# Substitutions in a minibinder against a DUF982 protein

The target is a DUF982 domain-containing protein from Alphaproteobacteria.

Target sequence: MIEVNWGETITLYAPKYKKIEHFRTIEKAQYWLRCKWPEMTAQRSEALLKTQLAMDCLIPVGEAKNAFITAAHAAGYSTRTAT

Starting binder: SNPVAEEVLAEAREFARRLIREGAYDDDYALYSRTFDKAVEVLKRHFPGKGEMELVRLARKLPDHLDAIQAELLAEAAAN

In silico complex, binder last:
Amino acid sequence: MIEVNWGETITLYAPKYKKIEHFRTIEKAQYWLRCKWPEMTAQRSEALLKTQLAMDCLIPVGEAKNAFITAAHAAGYSTRTAT
Amino acid sequence: SNPVAEEVLAEAREFARRLIREGAYDDDYALYSRTFDKAVEVLKRHFPGKGEMELVRLARKLPDHLDAIQAELLAEAAAN
Repeated sequence: MIEVNWGETITLYAPKYKKIEHFRTIEKAQYWLRCKWPEMTAQRSEALLKTQLAMDCLIPVGEAKNAFITAAHAAGYSTRTAT
Repeated sequence: SNPVAEEVLAEAREFARRLIREGAYDDDYALYSRTFDKAVEVLKRHFPGKGEMELVRLARKLPDHLDAIQAELLAEAAAN
């Protein structure tokens, strides 16, 4: 699958969900927002919009990345970013 | 409705059903990713003159349909 790479890996962690998940691409992040997200928040909706816009080359990848991190924090995840 | 889109979804469904039957995927995202690639492949047959990124953009209009197909097929597999 051709995917848009953030340029770094975002790791989501929360003891509450007992999951560690790694996200290198916008497509994987959007899939998680659509299908695996724990709460239907406004920040989730914003991240869904921003990831779609970035995949359509209408906004910078960094805006979608920041929206995804914001949605993760709102859902109770800690995040780590690594190159 | 769009007959190309219907064919794309029908072929993607049958491909996903085969992957689930064979257990040929590591996780739900991998199953989605392979199903998406099948959708792009079917689109290529209908539009052989289009570039890969253009075909991918067309397939990106289907994610709700592909998600629904996958959820339905996984539920069917779990019931059997």

All structures and outcomes here are computed predictions, unconfirmed by experiment.

## Trial 1

Binder Y29 packs against target E27, K28 and Y31 and hydrogen-bonds to E3 and the K28 backbone. Binder D37 rests against target M1, bonding to its backbone. What is the net effect of Y29W with D37S?

Result: A predicted loss in binding. W29 packs without tyrosine's hydrogen bonds, S37 keeps only the backbone bond, and binder D27 nears the like-charged target E21. Any of these may contribute.

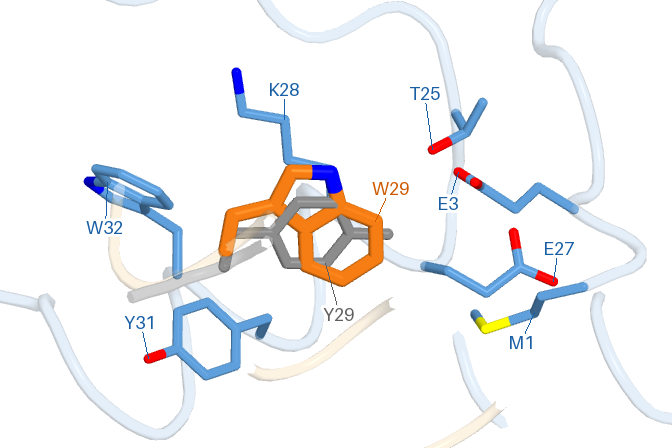
Y29W near target E3, E27, K28 and Y31, with the old side chain gray, the new orange and target residues blue. Here and below, any dashes link polar atoms that lie close in one sampled model; the description keeps to bonds found in a majority of the models.

## Trial 2

Binder D28 and D67 form salt bridges with target K36 and R34, while D37 and E52 touch target M1 and I2. Can D28G, D37N, E52P and D67S be combined without losing binding?

Result: No, predicted binding drops sharply, and no reliable complex emerges. Removing the bridging charges may hurt, as may putting glycine and proline in helices.

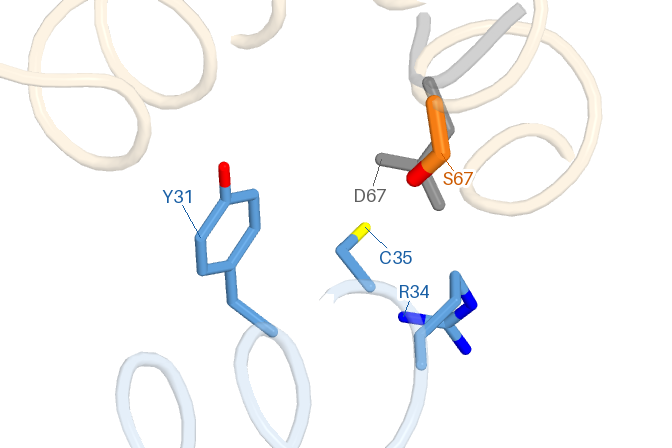
D67S near target Y31, R34 and C35.

## Trial 3

Binder Y29 lies against target K28 and Y31, F36 against M1 and E52 against I2, while P63 grazes R34. Would Y29H, F36N, E52R and P63V together beat the working design?

Result: Probably not; the variant falls far short, with no dependable pose. Lost aromatic packing is one possible cause.

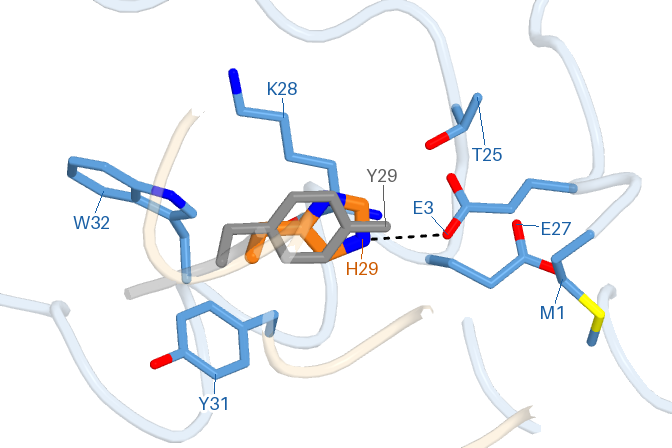
Y29H near target E3, K28 and Y31.

## Trial 4

Binder V56, on helix 3, only brushes target I2. Is binding diminished by V56N?

Result: No, it is predicted to improve, and V56N joins the working design. N56 packs against target I2 and hydrogen-bonds to its backbone, which valine's side chain cannot do. Binder Y29 also reaches target M1. These gains apparently outweigh losing binder M53's packing on I2 and R60's bond to the target M55 backbone.

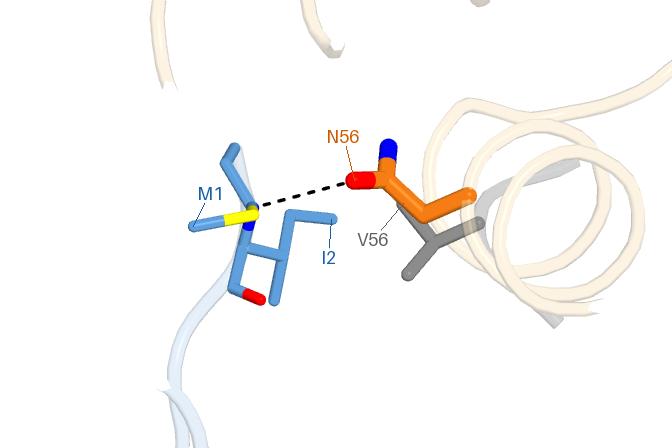
V56N near target M1 and I2.

## Trial 5

Binder D28 pairs with target K36, and Y29 bonds to E3 and K28. Binder M53 and R60 lightly touch target I2, with R60 also grazing E27 and M55. Do D28Y, Y29E, M53I and R60I make a better binder?

Result: No, a far poorer one is predicted, without a credible pose. The lost salt bridge and tyrosine ring are both suspects.

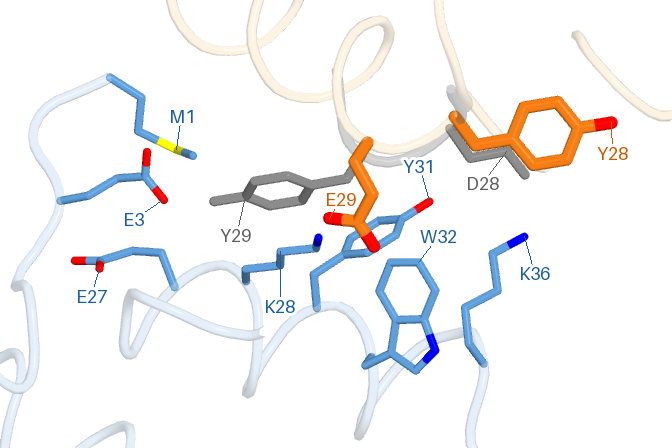
Y29E and D28Y laid onto the earlier pose, near target E3, Y31 and K36.

## Trial 6

Binder F36 packs against target M1, and Q70 hydrogen-bonds to target Y31. What is the net effect of F36H with Q70W?

Result: A large predicted loss. H36 still meets M1, but W70 has no stable partner, and binder N56 loses its backbone bond. Lost hydrogen bonds or a more polar ring beside methionine could be responsible.

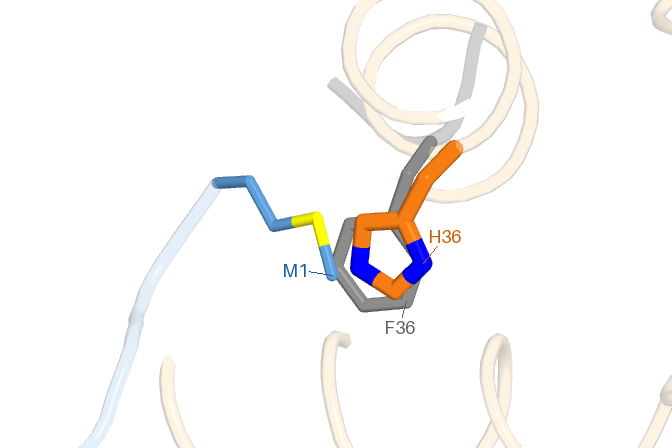
F36H near target M1.

## Trial 7

Binder N56 packs against target I2 and bonds to its backbone. Can N56F be made without losing binding?

Result: No, expected binding falls steeply. F56 still packs against I2 but cannot make the hydrogen bond, suggesting that hydrophobic bulk is no replacement for it.

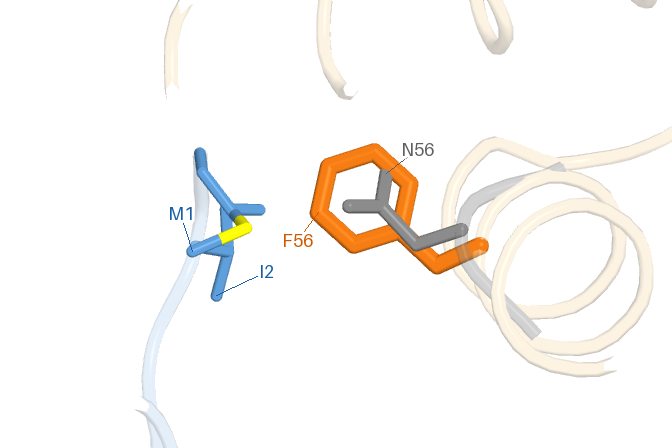
N56F near target M1 and I2.

## Trial 8

Binder Y32 packs against target M1 and Y31 and hydrogen-bonds to R34; binder M53 grazes target I2. Would Y32L with M53Q beat the working design?

Result: Probably not; it falls far behind, and its placement is uncertain. Leucine lacks tyrosine's ring and hydroxyl, a plausible cause, though M53Q may contribute.

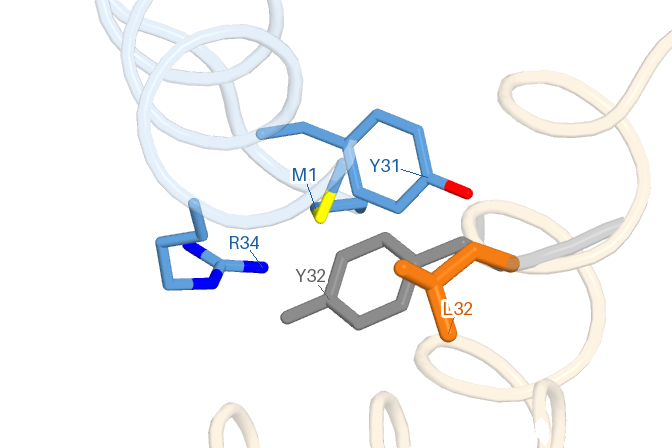
Y32L laid onto the earlier pose, near target M1, Y31 and R34.

## Trial 9

Binder E52, on helix 3, makes only slight contact with target I2. Is binding diminished by E52I?

Result: No, predicted binding is about the same, and the substitution is not kept. Binder I52 and M53 now pack against I2, a sensible hydrophobic match that brings no clear benefit here.

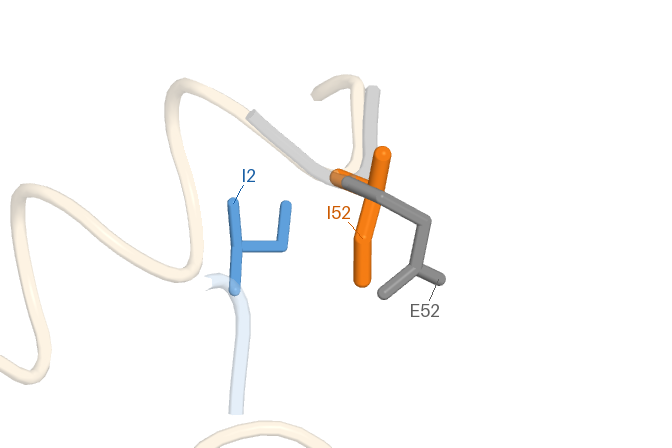
E52I near target I2.

## Trial 10

Binder Y29 packs against target M1, E27, K28 and Y31, bonding to E3 and the K28 backbone. Does Y29E make a better binder?

Result: No, a much poorer one is predicted, with no trustworthy pose. Glutamate removes the ring and probably puts negative charge near target E3 and E27. This substitution alone could account for trial 5.

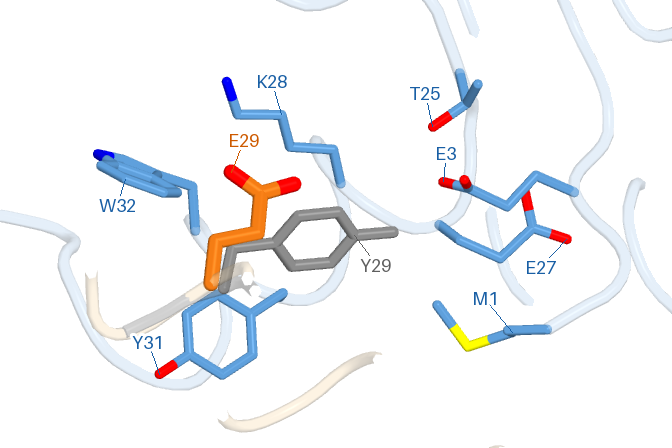
Y29E laid onto the earlier pose, near target E3, E27, K28 and Y31.

## Trial 11

Binder E52 brushes target I2, while D67 forms a salt bridge with target R34 and packs against C35. What is the net effect of E52K with D67N?

Result: A predicted loss. K52 remains peripheral. N67 touches target Y31 and C35 but offers R34 only a neutral hydrogen bond, and binder Y32 loses its bond to R34. A weaker hold on that arginine is the likely explanation.

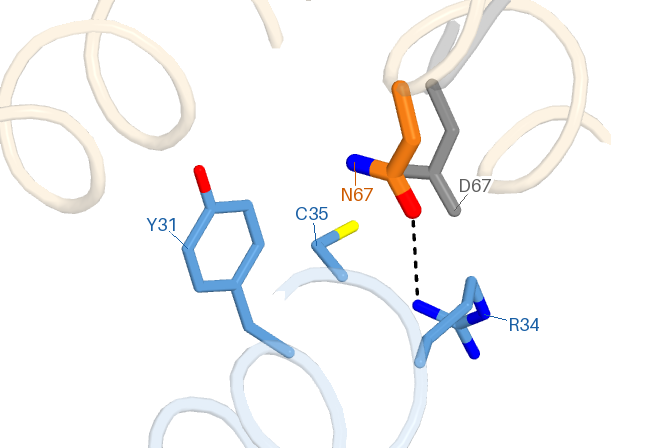
D67N near target Y31, R34 and C35.

## Trial 12

Binder Y29 hydrogen-bonds to target E3 and K28, and D67 pairs with target R34. Can Y29F and D67S be combined without losing binding?

Result: No, modelled binding drops greatly. F29 preserves the packing but not the hydrogen bonds. S67 bonds to R34 without a charge and misses C35, while binder Y32 lets go of R34. Either substitution could be costly.

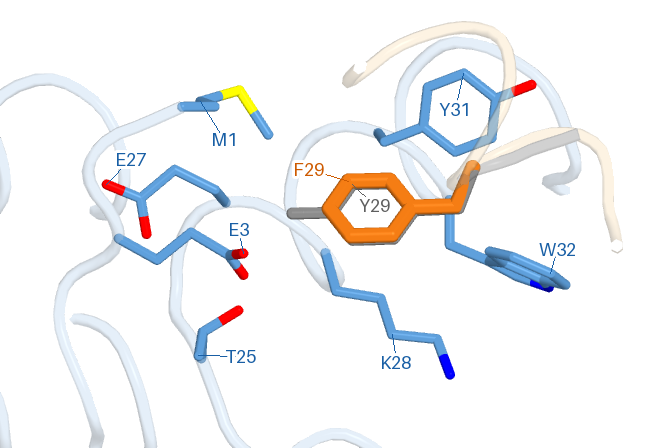
Y29F near target M1, E3, K28 and Y31.

## Trial 13

Binder E52 and P63, both on helix 3, lightly touch target I2 and R34 respectively. Would E52I with P63A beat the working design?

Result: Most likely, yes, and both are carried forward. Binder I52 and M53 pack against I2, and binder R60 gains a salt bridge with target D56. A63 still only grazes R34. Since E52I alone was neutral, P63A seems to matter, alone or with I52, perhaps because alanine suits a helix better than proline.

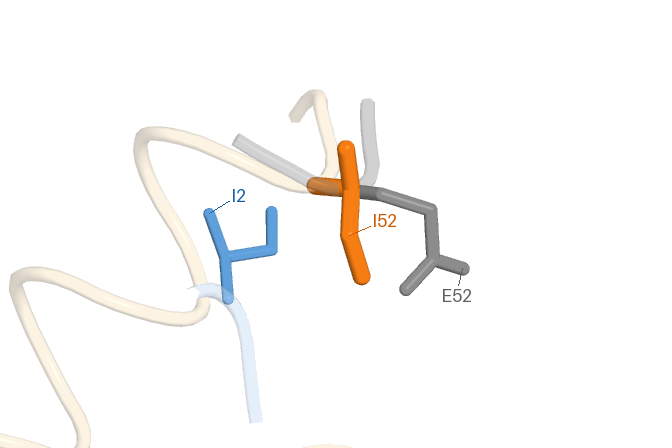
E52I near target I2.

## Trial 14

Binder D37 bonds to the target M1 backbone. Binder R60 packs against target M55, bonds to its backbone and pairs with D56. Is binding diminished by D37M with R60Y?

Result: Yes, greatly, according to the prediction. M37 packs against M1, and Y60 against target E27 and M55, but the polar links vanish. Packing alone apparently cannot compensate.

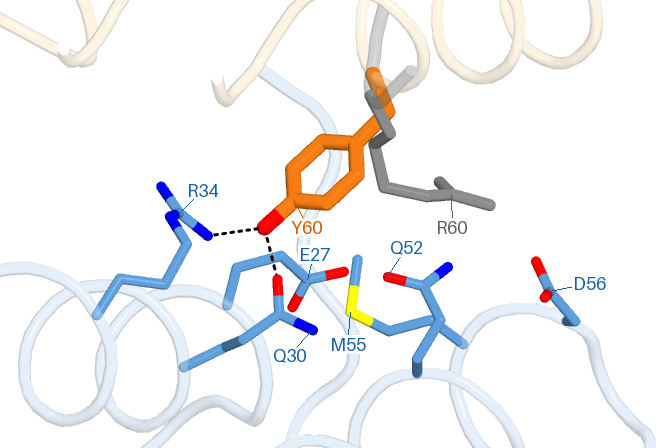
R60Y near target E27, M55 and D56.

## Trial 15

Binder Y29 and F36 both rest against target M1, with Y29 also contacting E3, E27, K28 and Y31. Do Y29R and F36E make a better binder?

Result: No, predicted binding is far weaker, and no convincing complex forms. Charged side chains probably replace the aromatic packing poorly.

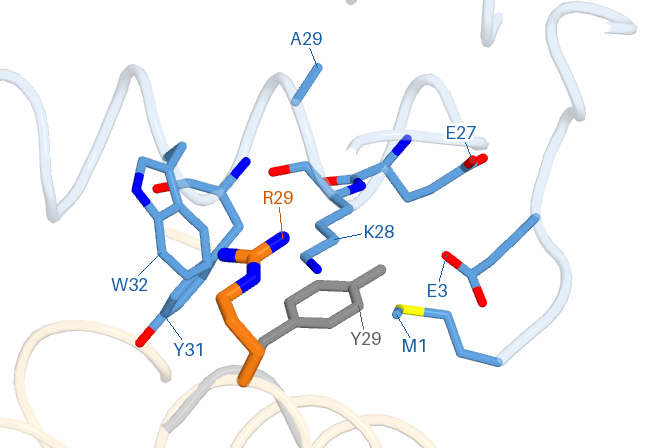
Y29R laid onto the earlier pose, near target M1, E3, E27 and Y31.

## Trial 16

Binder N56 bonds to the target I2 backbone, while A75 has no lasting target contact. What is the net effect of N56I with A75E?

Result: A large predicted loss. I56 packs against I2 without the hydrogen bond, and binder I52 and M53 lose their packing there. E75 remains unengaged. The echo of N56F points toward position 56, although A75E is not tested separately.

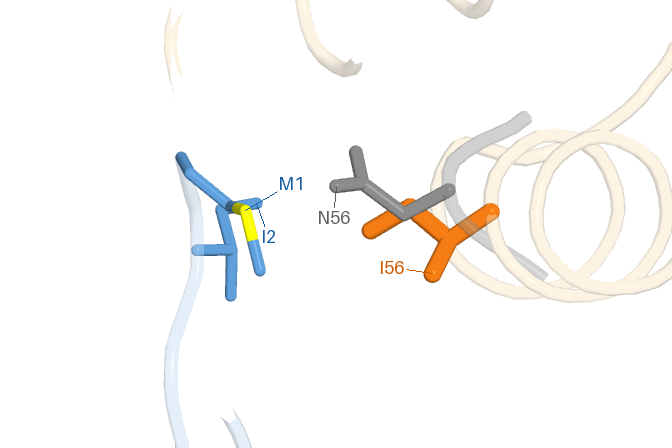
N56I near target M1 and I2.

## Trial 17

Binder F36 packs against target M1, and A63 brushes target R34. Can F36L and A63G be combined without losing binding?

Result: No, expected binding declines sharply. L36 still packs against M1, joined by binder S33, and G63 has no steady contact. The contacts explain little; glycine may loosen helix 3, or leucine may fit less well.

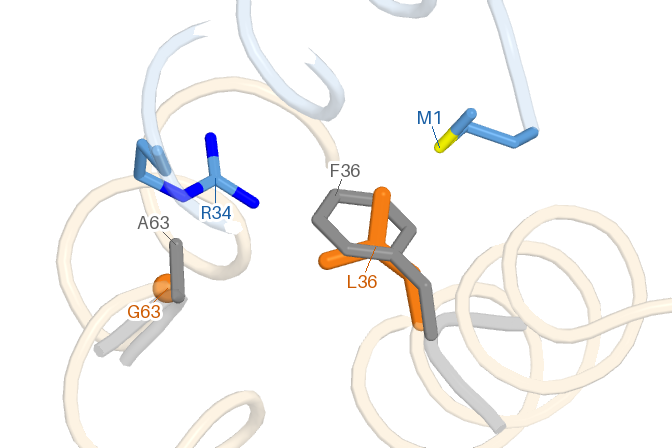
F36L and A63G near target M1 and R34.

## Trial 18

Binder D28 forms a salt bridge with target K36, and Q70 hydrogen-bonds to target Y31. Would D28P with Q70K beat the working design?

Result: Probably not; it trails badly and has no reliable pose. Proline removes the charge and may distort helix 2, while lysine may not reproduce glutamine's bond.

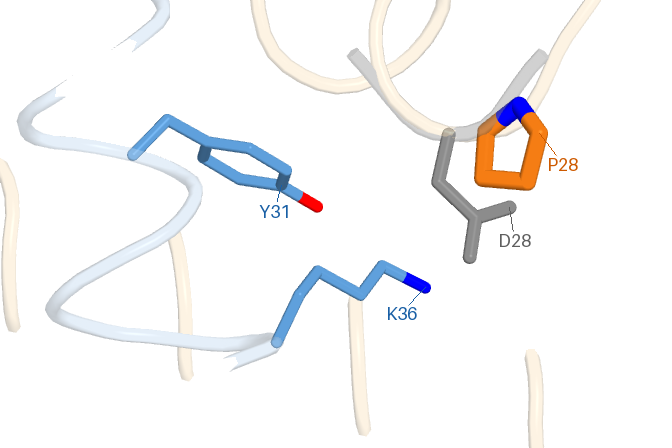
D28P laid onto the earlier pose, near target Y31 and K36.

## Trial 19

Binder A5 and A16 on helix 1 and H65 on helix 3 have no steady target contacts; binder D64 grazes target R34. Is binding diminished by A5V, A16M, D64E and H65D together?

Result: No, predicted binding improves, and all four are kept. None of the new residues steadily touches the target, so contacts do not explain the gain. An effect on the binder's own fold is possible.

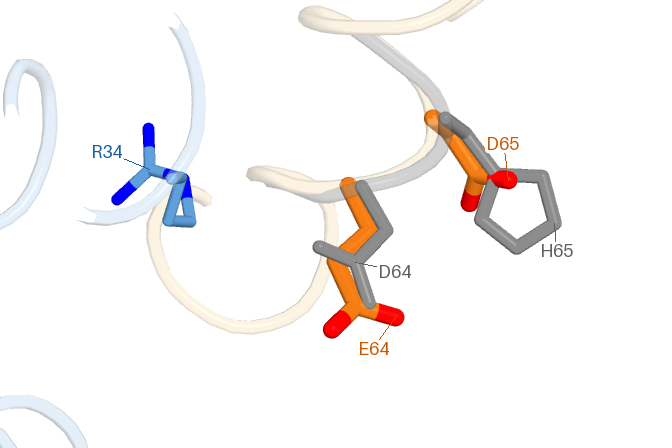
D64E and H65D shown with target R34.

## What the predictions favor

The best design carries A5V, A16M, E52I, V56N, P63A, D64E and H65D. It is predicted to bind far better than the starting binder, with a confidently modelled interface.

Final binder: SNPVVEEVLAEAREFMRRLIREGAYDDDYALYSRTFDKAVEVLKRHFPGKGIMELNRLARKLAEDLDAIQAELLAEAAAN

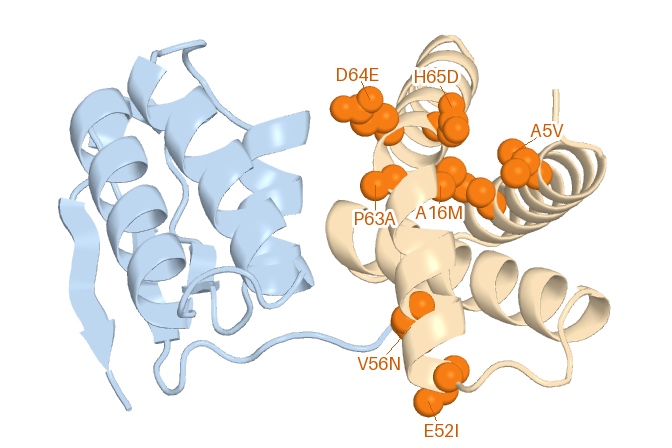
The final complex, with the target pale blue, the binder pale orange and side chains that differ from the start as orange spheres.

The predictions favor aromatic packing supported by hydrogen bonds. On binder helix 2, Y29 lies across target M1, E27, K28 and Y31 and bonds to E3 and the K28 backbone. Binder Y32 packs against target M1 and Y31 and bonds to R34, while binder F36 also covers M1.

The target's N-terminal backbone appears to want polar partners: binder D37 for M1 and, most clearly, N56 for I2. Hydrophobic binder I52 and M53 pack against I2 too. Elsewhere, the favored arrangement pairs binder D28 with target K36, D67 with R34, R60 with D56 and Q70 with Y31.

The predictions argue against glutamate at binder position 29 and hydrophobic residues at 56. More tentatively, since those substitutions came in groups, they discourage removing the tyrosine hydroxyls, neutralizing salt bridges, making position 36 polar, and placing glycine or proline in the contacting helices.